The target was the Rho-binding antiterminator from Flammeovirga.

Target sequence: MSENKNYKPIACATYDQYEIWAMHGTLLHFQLKNREIEAKIKTLIVEEKVEYAVLDNTEKVRLDEIVEVKEVKI

Starting antibody Fv, numbered sequentially along each chain: VH: QVQLQETGGGLVQPGGSMKISCVTSGFTFDVLWLSWVRQSPGKGLEWVAEIRNKYKSYTTYYAPSVKGRFTVSRDDSQNMVYLQMNNLRAEDTGIYYCAQLKLKSKEMAYWGQGTTVTVSS VL: DIVLTQTPLTLPVSPGQRATISCRASQSVYYFLINLLNWYQQKPGQPPKLLVHAANVLASGVPARFSGSGSGTDFTLTIHPVEPEDFATYYCQQSGSYPFTFGGGTKLEIK

Structure prediction before any mutation:
């Protein structure tokens, strides 16, 4: 699935929550289909109509690949 | 608590220049997109300018009424956004608000209290 | 430029009643599967306050008596029931096309 033509934009309220986490520098646990990531969101971007989280571990993750997100408790 | 505060307004003559500032607190500034909106009794609310974050190369946008005369800029180390206004006209008179521009749908979610710019001879 | 026309200009209502404010855009504001039409409340001496974005999504902390609806070019803000603190001016604003533009406002007044 390298083509973006079947990407469905994330609900605005969900996008807002990601943006809030980015604005606060919240450490998050991301569950993807086949892997997990612990990172902060540096920003959110749209490229070629696909929405991404840019993480502080240098990864760029499609928002539609995220299964679950939780705040990491300190 | 997210806060935005504008400063630097005042009286200026037509053709003059002025720089206004916006300081933010309460969040990670370098994530933000920011905009300037002005309000006057005769023209109501008018979007003026926008500046994006470093991940969008600090891209700027301007209303046609100010393009070429106004320059928006930011200093991420100081949590500051600026609006340099040159060749001011009477119709630039108003209250200037700094607002946080949301990344997806670009609504203005948090606003400062505004600073008044008066362009008068 | 997309022109937003609000009706009515002034809306007298009593507390407890329903207020309905209309915003019509000169062009569609539907982009990328989103109706990019926002609503703000403004009281004298204060900045605008976001109420609704994406036509029908309430901003954080906004009471459920506010709701937005519509699509494309025709949008509505509804307040039911109207409370005493809701008497203010309401603006629609589009963020679909540069330059972003505002409606002329609707003043909600006590009847």
């Amino acid at each position: 699935m390298s083509e973006n033509k079947n990407y469905k934009p994330i609900a605005c309220a969900t996008y807002d929550q990601y943006e809030i986490w980015a604005m606060h520098g919240t450490l998050l646990h991301f569950q993807l289909k086949n892997r997990e990531i612990e990172a902060k969101i540096k920003t959110l971007i749209v490229e070629e109509k696909v929405e991404y989280a840019v993480l502080d571990n240098t990864e760029k993750v499609r928002l539609d690949e995220i299964v679950e997100v939780k705040e990491v408790k300190i | 608590q997210v806060q935005l505060q504008e400063t630097g307004g005042g009286l200026v003559q037509p053709g003059g220049s002025m720089k206004i500032s916006c300081v933010t607190s309460g969040f990670t500034f370098d994530v933000l997109w920011l905009s300037w909106v002005r309000q006057s009794p005769g023209k109501g609310l008018e979007w003026v300018a926008e500046i994006r974050n470093k991940y969008k190369s600090y891209t700027t946008y301007y209303a046609p009424s100010v393009k070429g005369r106004f320059t928006v800029s930011r200093d991420d180390s100081q949590n500051m956004v600026y609006l340099q206004m040159n060749n001011l006209r009477a119709e630039d008179t108003g209250i200037y608000y700094c607002a946080q521009l949301k990344l997806k749908s670009k609504e203005m979610a948090y606003w400062g209290q505004g600073t008044t710019v008066t362009v008068s001879s | 430029d997309i022109v937003l026309t609000q009706t009515p200009l002034t809306l007298p209502v009593s507390p407890g009643q329903r207020a309905t404010i209309s915003c019509r855009a000169s062009q569609s504001v539907y982009y990328f599967l989103i109706n990019l039409l926002n609503w703000y409340q403004q009281k004298p001496g204060q900045p605008p306050k976001l109420l609704v974005h994406a036509a029908n999504v309430l901003a954080s902390g906004v009471p459920a008596r506010f709701s937005g609806s519509g699509s494309g070019t025709d949008f509505t803000l509804t307040i039911h029931p109207v409370e005493p603190e809701d008497f203010a001016t309401y603006y629609c604003q589009q963020s679909g096309s540069y330059p972003f533009t505002f409606g002329g406002g609707t003043k909600l007044e006590i009847k």

Every structure and outcome described here was predicted by computation, and none was measured.

The first variant carried heavy-chain p.Lys104Arg, in CDR-H3. The lysine had formed a salt bridge with target Glu51, hydrogen-bonded to the backbone of Ile10 and packed against Cys12 and Tyr15. The variant was superior by the score and became the working design. Arginine kept both polar links and packed against target Ile10 and Tyr15, while light-chain Val57 gained contact with target Cys12. The broad guanidinium group may have served the acid and the backbone together more easily than lysine's single amino group.

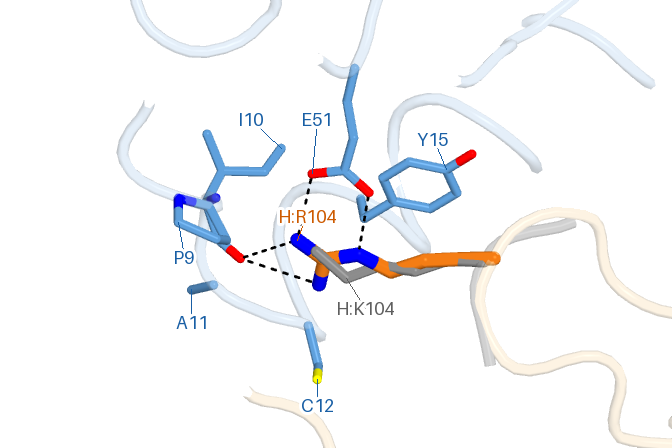
Heavy-chain p.Lys104Arg near target Ile10, Cys12, Tyr15 and Glu51, with the old side chain gray, the new one orange and target residues blue. Throughout, dashed lines are the polar contacts of just the one model drawn; the text goes by what most predictions agree on, which may be fewer bonds.

Light-chain p.Val57Tyr replaced the CDR-L2 valine that now rested on target Cys12. By the score the two designs were about level, and valine stayed. Tyrosine touched the same cysteine and found no further partner, so its ring apparently added little.

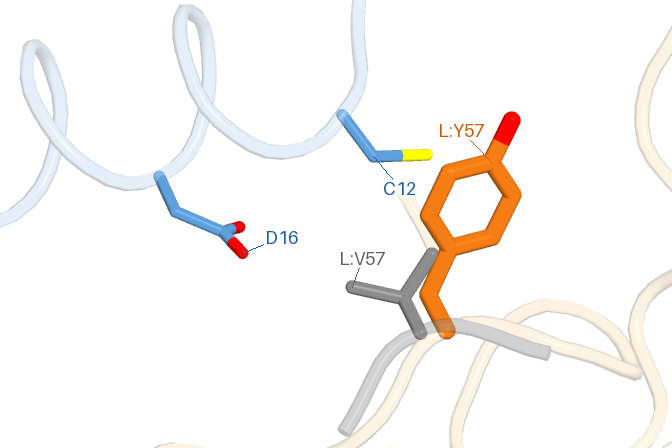
Light-chain p.Val57Tyr beside target Cys12 and Asp16.

In CDR-H3, heavy-chain p.Lys102Met altered a residue that packed against target Glu19 and formed a salt bridge with it. This variant proved inferior by the score and was set aside. Methionine lay against target Glu19 and Met23 but had no charge to offer. Extra nonpolar contact probably could not replace a positive group beside this acidic stretch of helix.

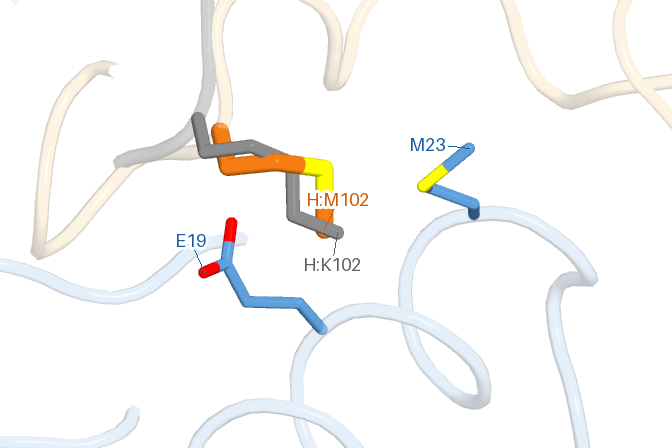
Heavy-chain p.Lys102Met with target Glu19 and Met23.

Heavy-chain p.Leu32Phe enlarged a CDR-H1 residue that had leaned on target Met23. The result was superior by the score, and the change joined Arg104 in the working design. Yet phenylalanine made no lasting contact with the target. Heavy-chain Lys102 also lost its salt bridge to target Glu19, and Leu103 its packing on that residue. The contacts did not explain the gain, though the ring might have altered how the loops sat.

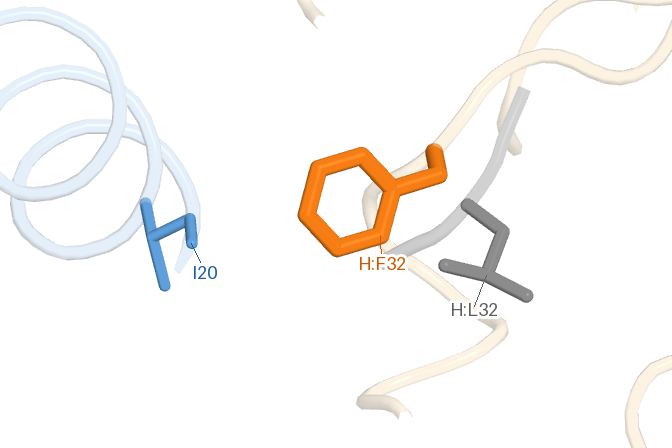
Heavy-chain p.Leu32Phe near target Ile20, with the old binder laid onto the new pose.

The light-chain change p.Ile34Ser fell on a CDR-L1 residue that then had no consistent target partner. The score hardly distinguished it from the working design, which kept isoleucine. Serine found no partner either, although light-chain Phe32 gained contact with target Glu51. In this pose, position 34 seemed to contribute little.

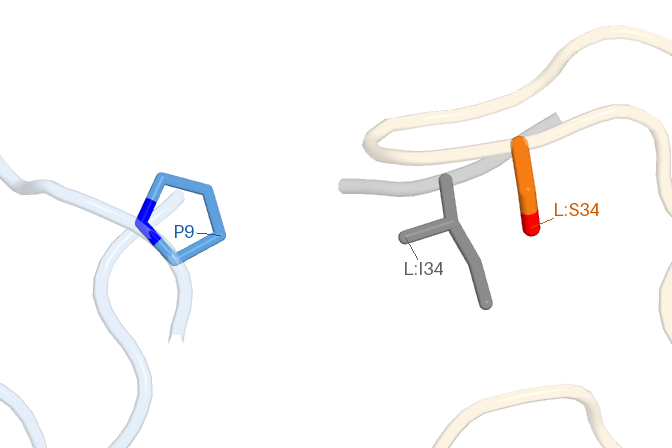
Light-chain p.Ile34Ser near target Pro9.

Heavy-chain p.Thr28Ile concerned a CDR-H1 threonine that by this stage only grazed target His24. Judged by the score, the variant was superior, and it became the working design, now bearing Ile28, Phe32 and Arg104 in the heavy chain. Isoleucine brushed target Ile20 and His24, and the pose shifted. Such light contacts were unlikely to account for the gain alone, so the repositioning may have mattered more.

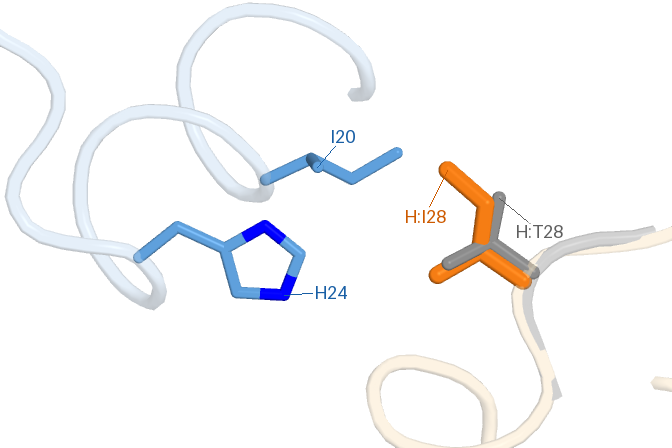
Heavy-chain p.Thr28Ile beside target Ile20 and His24.

Further along CDR-H1, heavy-chain p.Asp30Thr removed a negative charge that was in only marginal contact with target His24. The variant was comparable by the score and was not adopted. Threonine made no steady contact, which suggested that little had depended on the aspartate's touch.

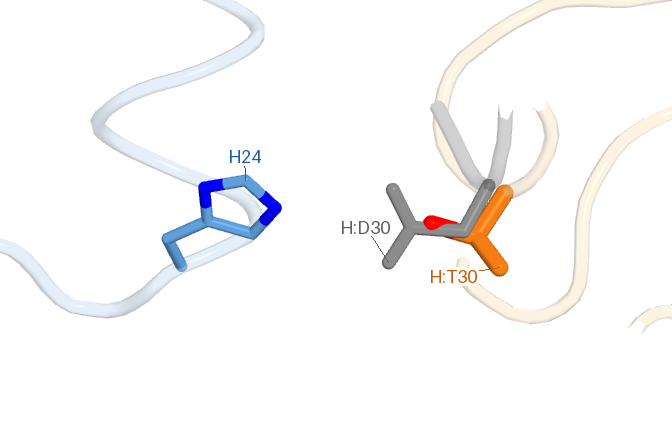
Heavy-chain p.Asp30Thr near target His24.

Heavy-chain p.Arg104Ile put a branched hydrocarbon into CDR-H3. In the working design, the arginine packed against target Cys12 and Tyr15, hydrogen-bonded through its backbone to Asp16 and formed a salt bridge with Glu51. The variant was far inferior by the score, so arginine remained. No reliable pose emerged, and new contacts could not be assigned. Isoleucine lacked both the reach and the charge to engage target Glu51, which probably cost the interface an anchor.

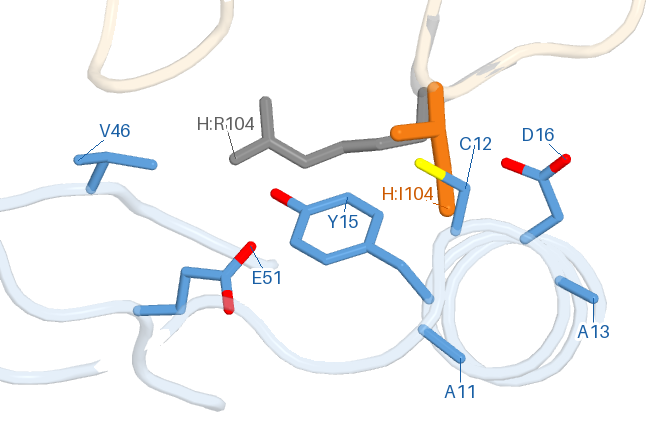
Heavy-chain p.Arg104Ile near target Cys12, Tyr15, Asp16 and Glu51, with the variant laid onto the earlier design's pose.

In CDR-L1, light-chain p.Leu33Phe replaced a leucine nestled among target Tyr7, Val46, Lys49 and Val50. It came out inferior by the score, and leucine was retained. The ring reached target Pro9 and Glu51 but gave up Val50. Light-chain Phe32 lost target Val46, and light-chain Ile34, which by now rested on target Pro9, moved to Cys12. The larger, flatter side chain seemed to have disturbed the fit of its neighbours.

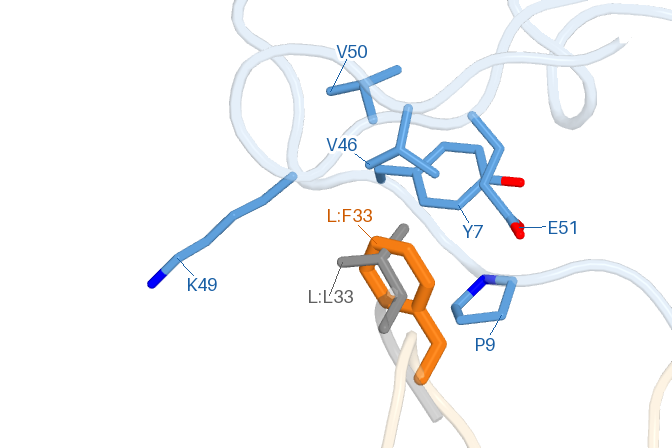
Light-chain p.Leu33Phe among target Tyr7, Pro9, Val46, Lys49, Val50 and Glu51.

Heavy-chain p.Ser105Met lengthened a small CDR-H3 residue that just brushed target Cys12. The score placed this variant far below the working design, and it was discarded. Methionine still only skimmed the cysteine. Heavy-chain Leu103 and Arg104 gained hydrogen bonds to target Asp16 and the Ile10 backbone, respectively. However, light-chain Leu33 traded target Val46 and Val50 for Glu51, and light-chain Ile34 lost target Pro9. The cost may therefore have arisen indirectly, through poorer light-chain packing.

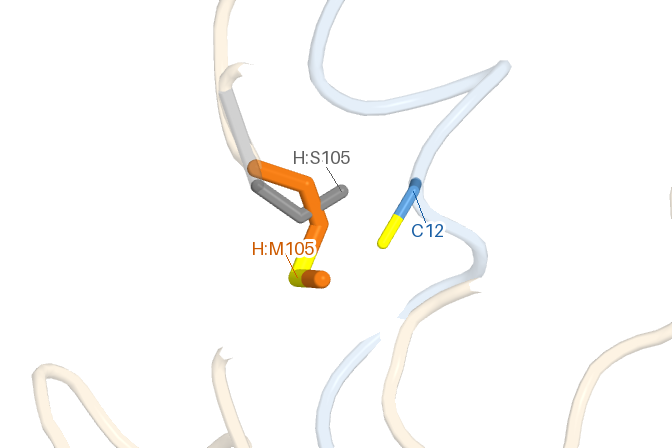
Heavy-chain p.Ser105Met beside target Cys12.

Heavy-chain p.Tyr55Ile exchanged the CDR-H2 aromatic ring that lay against target Met23. The variant was inferior by the score, leaving tyrosine in place. Isoleucine still touched the methionine, and heavy-chain Asn53 now did so too. Methionine often packs well against aromatic faces, and a compact aliphatic group may have been a poorer partner.

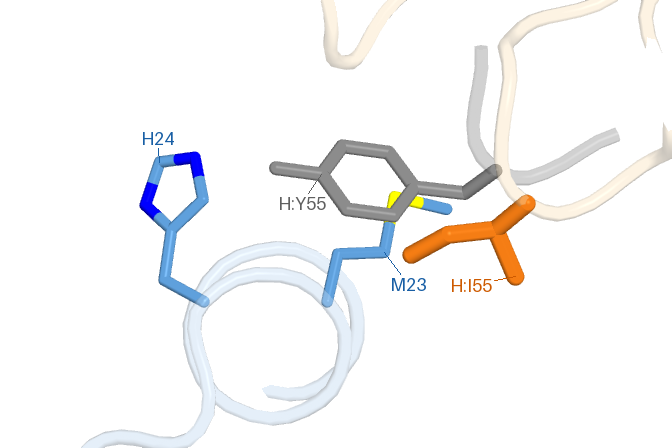
Heavy-chain p.Tyr55Ile with target Met23 and His24.

With heavy-chain p.Ser105Arg, the serine at the edge of target Cys12 became long and positively charged. This variant was roughly equivalent by the score, and the working design stood. Arginine scarcely touched the cysteine, and the binder adopted a different pose. Size alone therefore could not explain the methionine result. A charged tip may have been easier to accommodate, although the altered pose clouded the comparison.

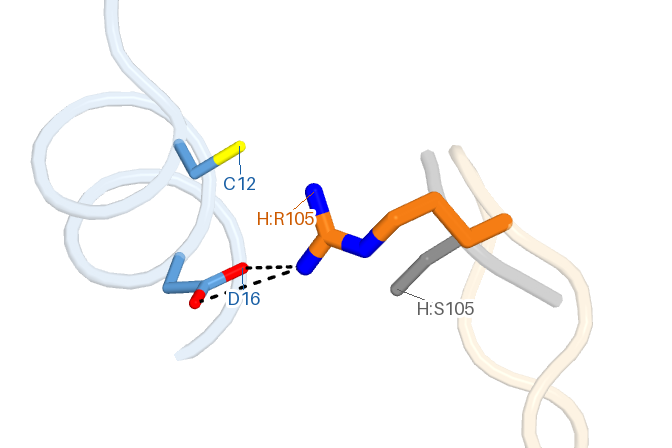
Heavy-chain p.Ser105Arg near target Cys12 and Asp16, with the old binder laid onto the new pose.

Heavy-chain p.Lys102Ser shortened the CDR-H3 lysine, which now had no salt bridge and only a faint contact with target Asp16. The outcome was inferior by the score, and lysine was kept. Serine also grazed that aspartate. Heavy-chain Leu103 gained packing on target Asp16 and light-chain Leu33 on target Glu51, while light-chain Ile34 lost target Pro9. Both serine and methionine had removed the charge, suggesting that attraction to the acidic helix helped even without a direct ion pair.

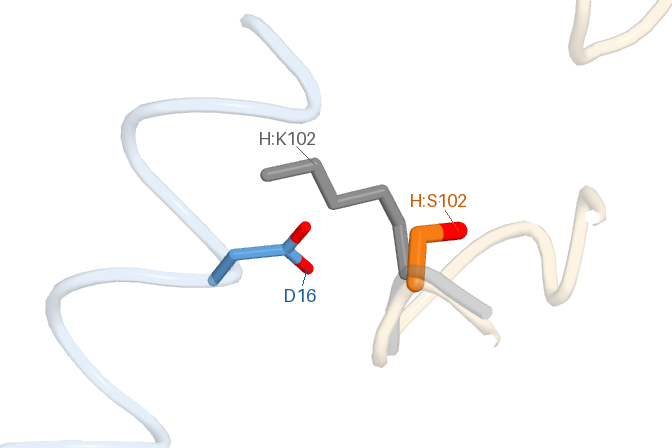
Heavy-chain p.Lys102Ser beside target Asp16.

Heavy-chain p.Ser105Val placed a small branched side chain where serine had lightly touched target Cys12. By the score it was inferior, and it was not carried forward. Valine did pack against the cysteine. Heavy-chain Leu103 gained contact with target Asp16, heavy-chain Arg104 hydrogen-bonded to the target Ile10 backbone, and light-chain Leu33 reached target Glu51. These additions did not explain the decline. Taken together, the substitutions hinted that position 105 tolerated polar side chains better than nonpolar ones.

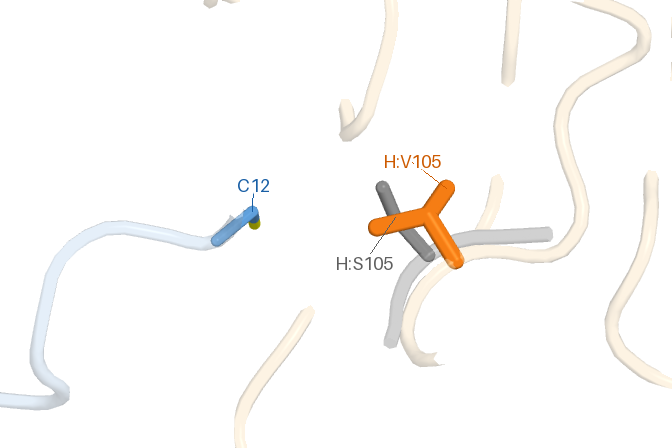
Heavy-chain p.Ser105Val with target Cys12.

Heavy-chain p.Tyr55Leu offered another aliphatic replacement for the CDR-H2 tyrosine on target Met23. The score marked it as inferior, so the working design was unchanged. Leucine packed against target Ala22 and Met23, heavy-chain Ile28 and Phe32 settled against target Ile20, and heavy-chain Asp30 hydrogen-bonded to target His24. A wider set of contacts had thus not helped. As with isoleucine, the missing ring or its hydroxyl was a plausible cause.

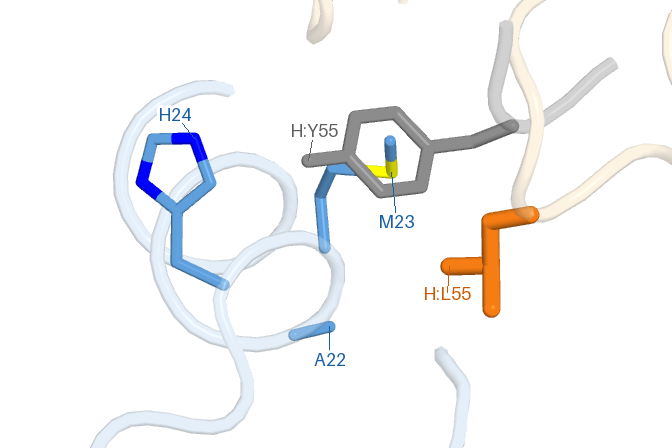
Heavy-chain p.Tyr55Leu near target Ala22, Met23 and His24.

Heavy-chain p.Arg104Leu replaced the CDR-H3 arginine that lay against target Cys12 and Tyr15 and bonded with Asp16 and Glu51. This variant was far inferior by the score and was dropped. Again, the complex could not be modelled with confidence. Lysine and arginine had both supported a defined interface, whereas neither aliphatic residue did, pointing to a need for a long, positively charged side chain.

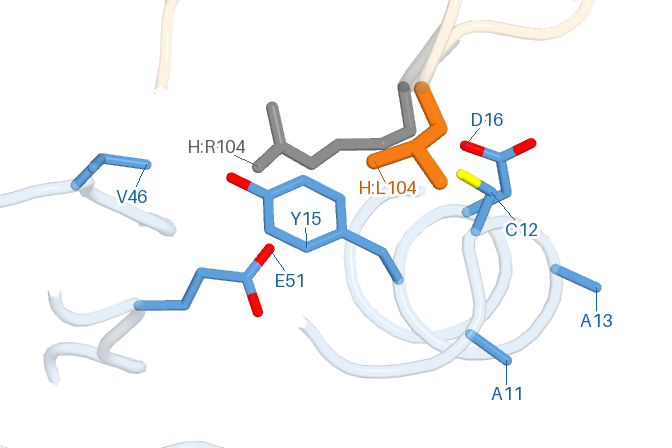
Heavy-chain p.Arg104Leu near target Cys12, Tyr15, Asp16 and Glu51, with the variant laid onto the earlier design's pose.

In CDR-H1, heavy-chain p.Val31Asn made polar a residue that packed against target Ile20, Met23 and His24. The score was essentially unchanged, and valine stayed. Asparagine kept target Ile20, lost Met23 and hydrogen-bonded to His24, as heavy-chain Tyr55 now also did. The new polar links may have roughly offset the lost packing.

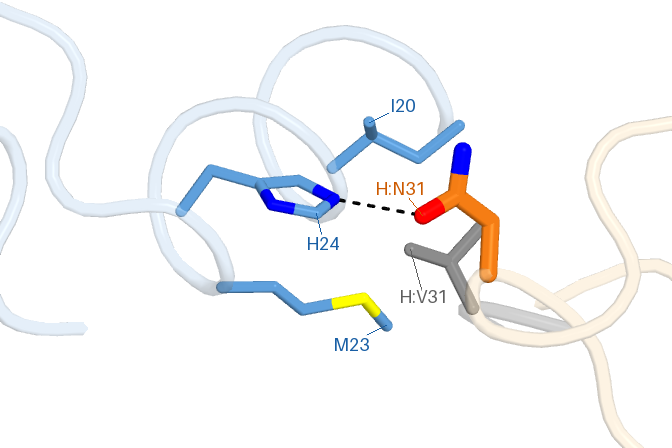
Heavy-chain p.Val31Asn among target Ile20, Met23 and His24.

Light-chain p.Leu33Tyr introduced a hydroxyl-bearing ring at the CDR-L1 site bounded by target Tyr7, Val46, Lys49 and Val50. The variant was far inferior by the score, and leucine remained. Tyrosine packed against target Tyr7, Pro9 and Lys49 and hydrogen-bonded to the Lys49 backbone, but it left both valines. Light-chain Ile34 lost target Pro9, and light-chain framework residue His53 lost target Cys12. Phenylalanine had given up one valine and tyrosine both, consistent with a nonpolar site better shaped for leucine.

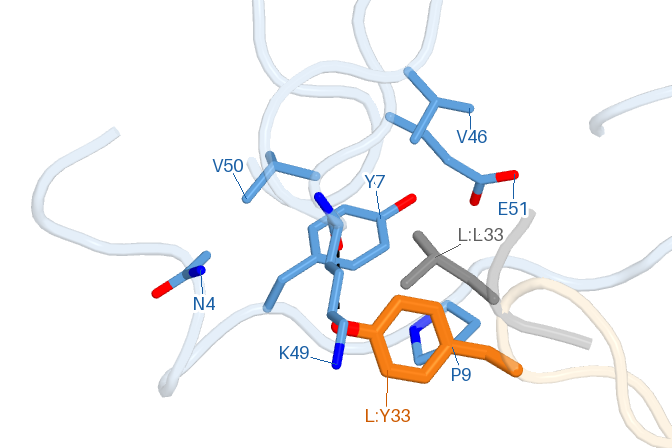
Light-chain p.Leu33Tyr near target Tyr7, Pro9, Val46, Lys49 and Val50.

The best design overall carried heavy-chain p.Thr28Ile, p.Leu32Phe and p.Lys104Arg. It was far superior to the starting design by the score, and its interface was predicted with confidence.

Final sequence: VH: QVQLQETGGGLVQPGGSMKISCVTSGFIFDVFWLSWVRQSPGKGLEWVAEIRNKYKSYTTYYAPSVKGRFTVSRDDSQNMVYLQMNNLRAEDTGIYYCAQLKLRSKEMAYWGQGTTVTVSS VL: DIVLTQTPLTLPVSPGQRATISCRASQSVYYFLINLLNWYQQKPGQPPKLLVHAANVLASGVPARFSGSGSGTDFTLTIHPVEPEDFATYYCQQSGSYPFTFGGGTKLEIK

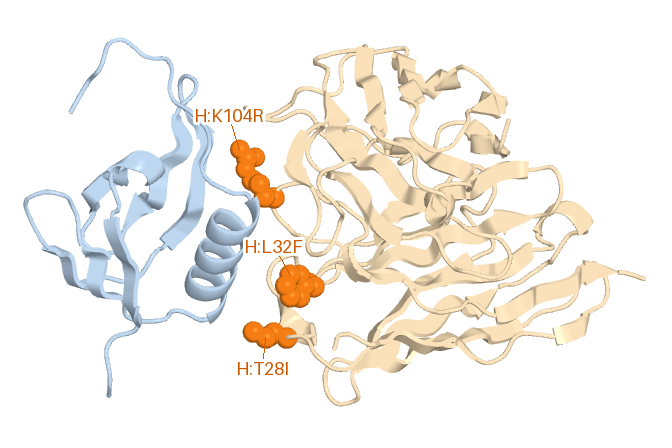
The whole final complex, with the target pale blue, the binder pale orange and the side chains that differed from the start as orange spheres.

For this target, the predictions favored a long, positive side chain at heavy-chain position 104, preferably arginine, lying against target Cys12 and Tyr15 and pairing with Glu51. They also favored lysine at heavy-chain 102, near the target's acidic helix. Further along that helix, heavy-chain Leu103 covered target Glu19 and Met23, heavy-chain Tyr55 supplied a ring against Met23, and heavy-chain 31 accepted valine or asparagine beside target Ile20 and His24. Heavy-chain Ile28 and Phe32 were preferred despite little direct contact.

On the light chain, the predictions favored leucine at position 33, fitted among target Tyr7, Val46, Lys49 and Val50. It was supported by light-chain Phe32 on target Val46, Ile34 on target Pro9 and His53 on target Cys12. The changes to avoid were loss of charge at heavy-chain 102 or 104, aliphatic replacements for heavy-chain Tyr55, nonpolar residues at heavy-chain 105 and aromatic rings at light-chain 33. Keeping the charged anchor and the fit of the nonpolar side chains appeared to matter more than adding contacts.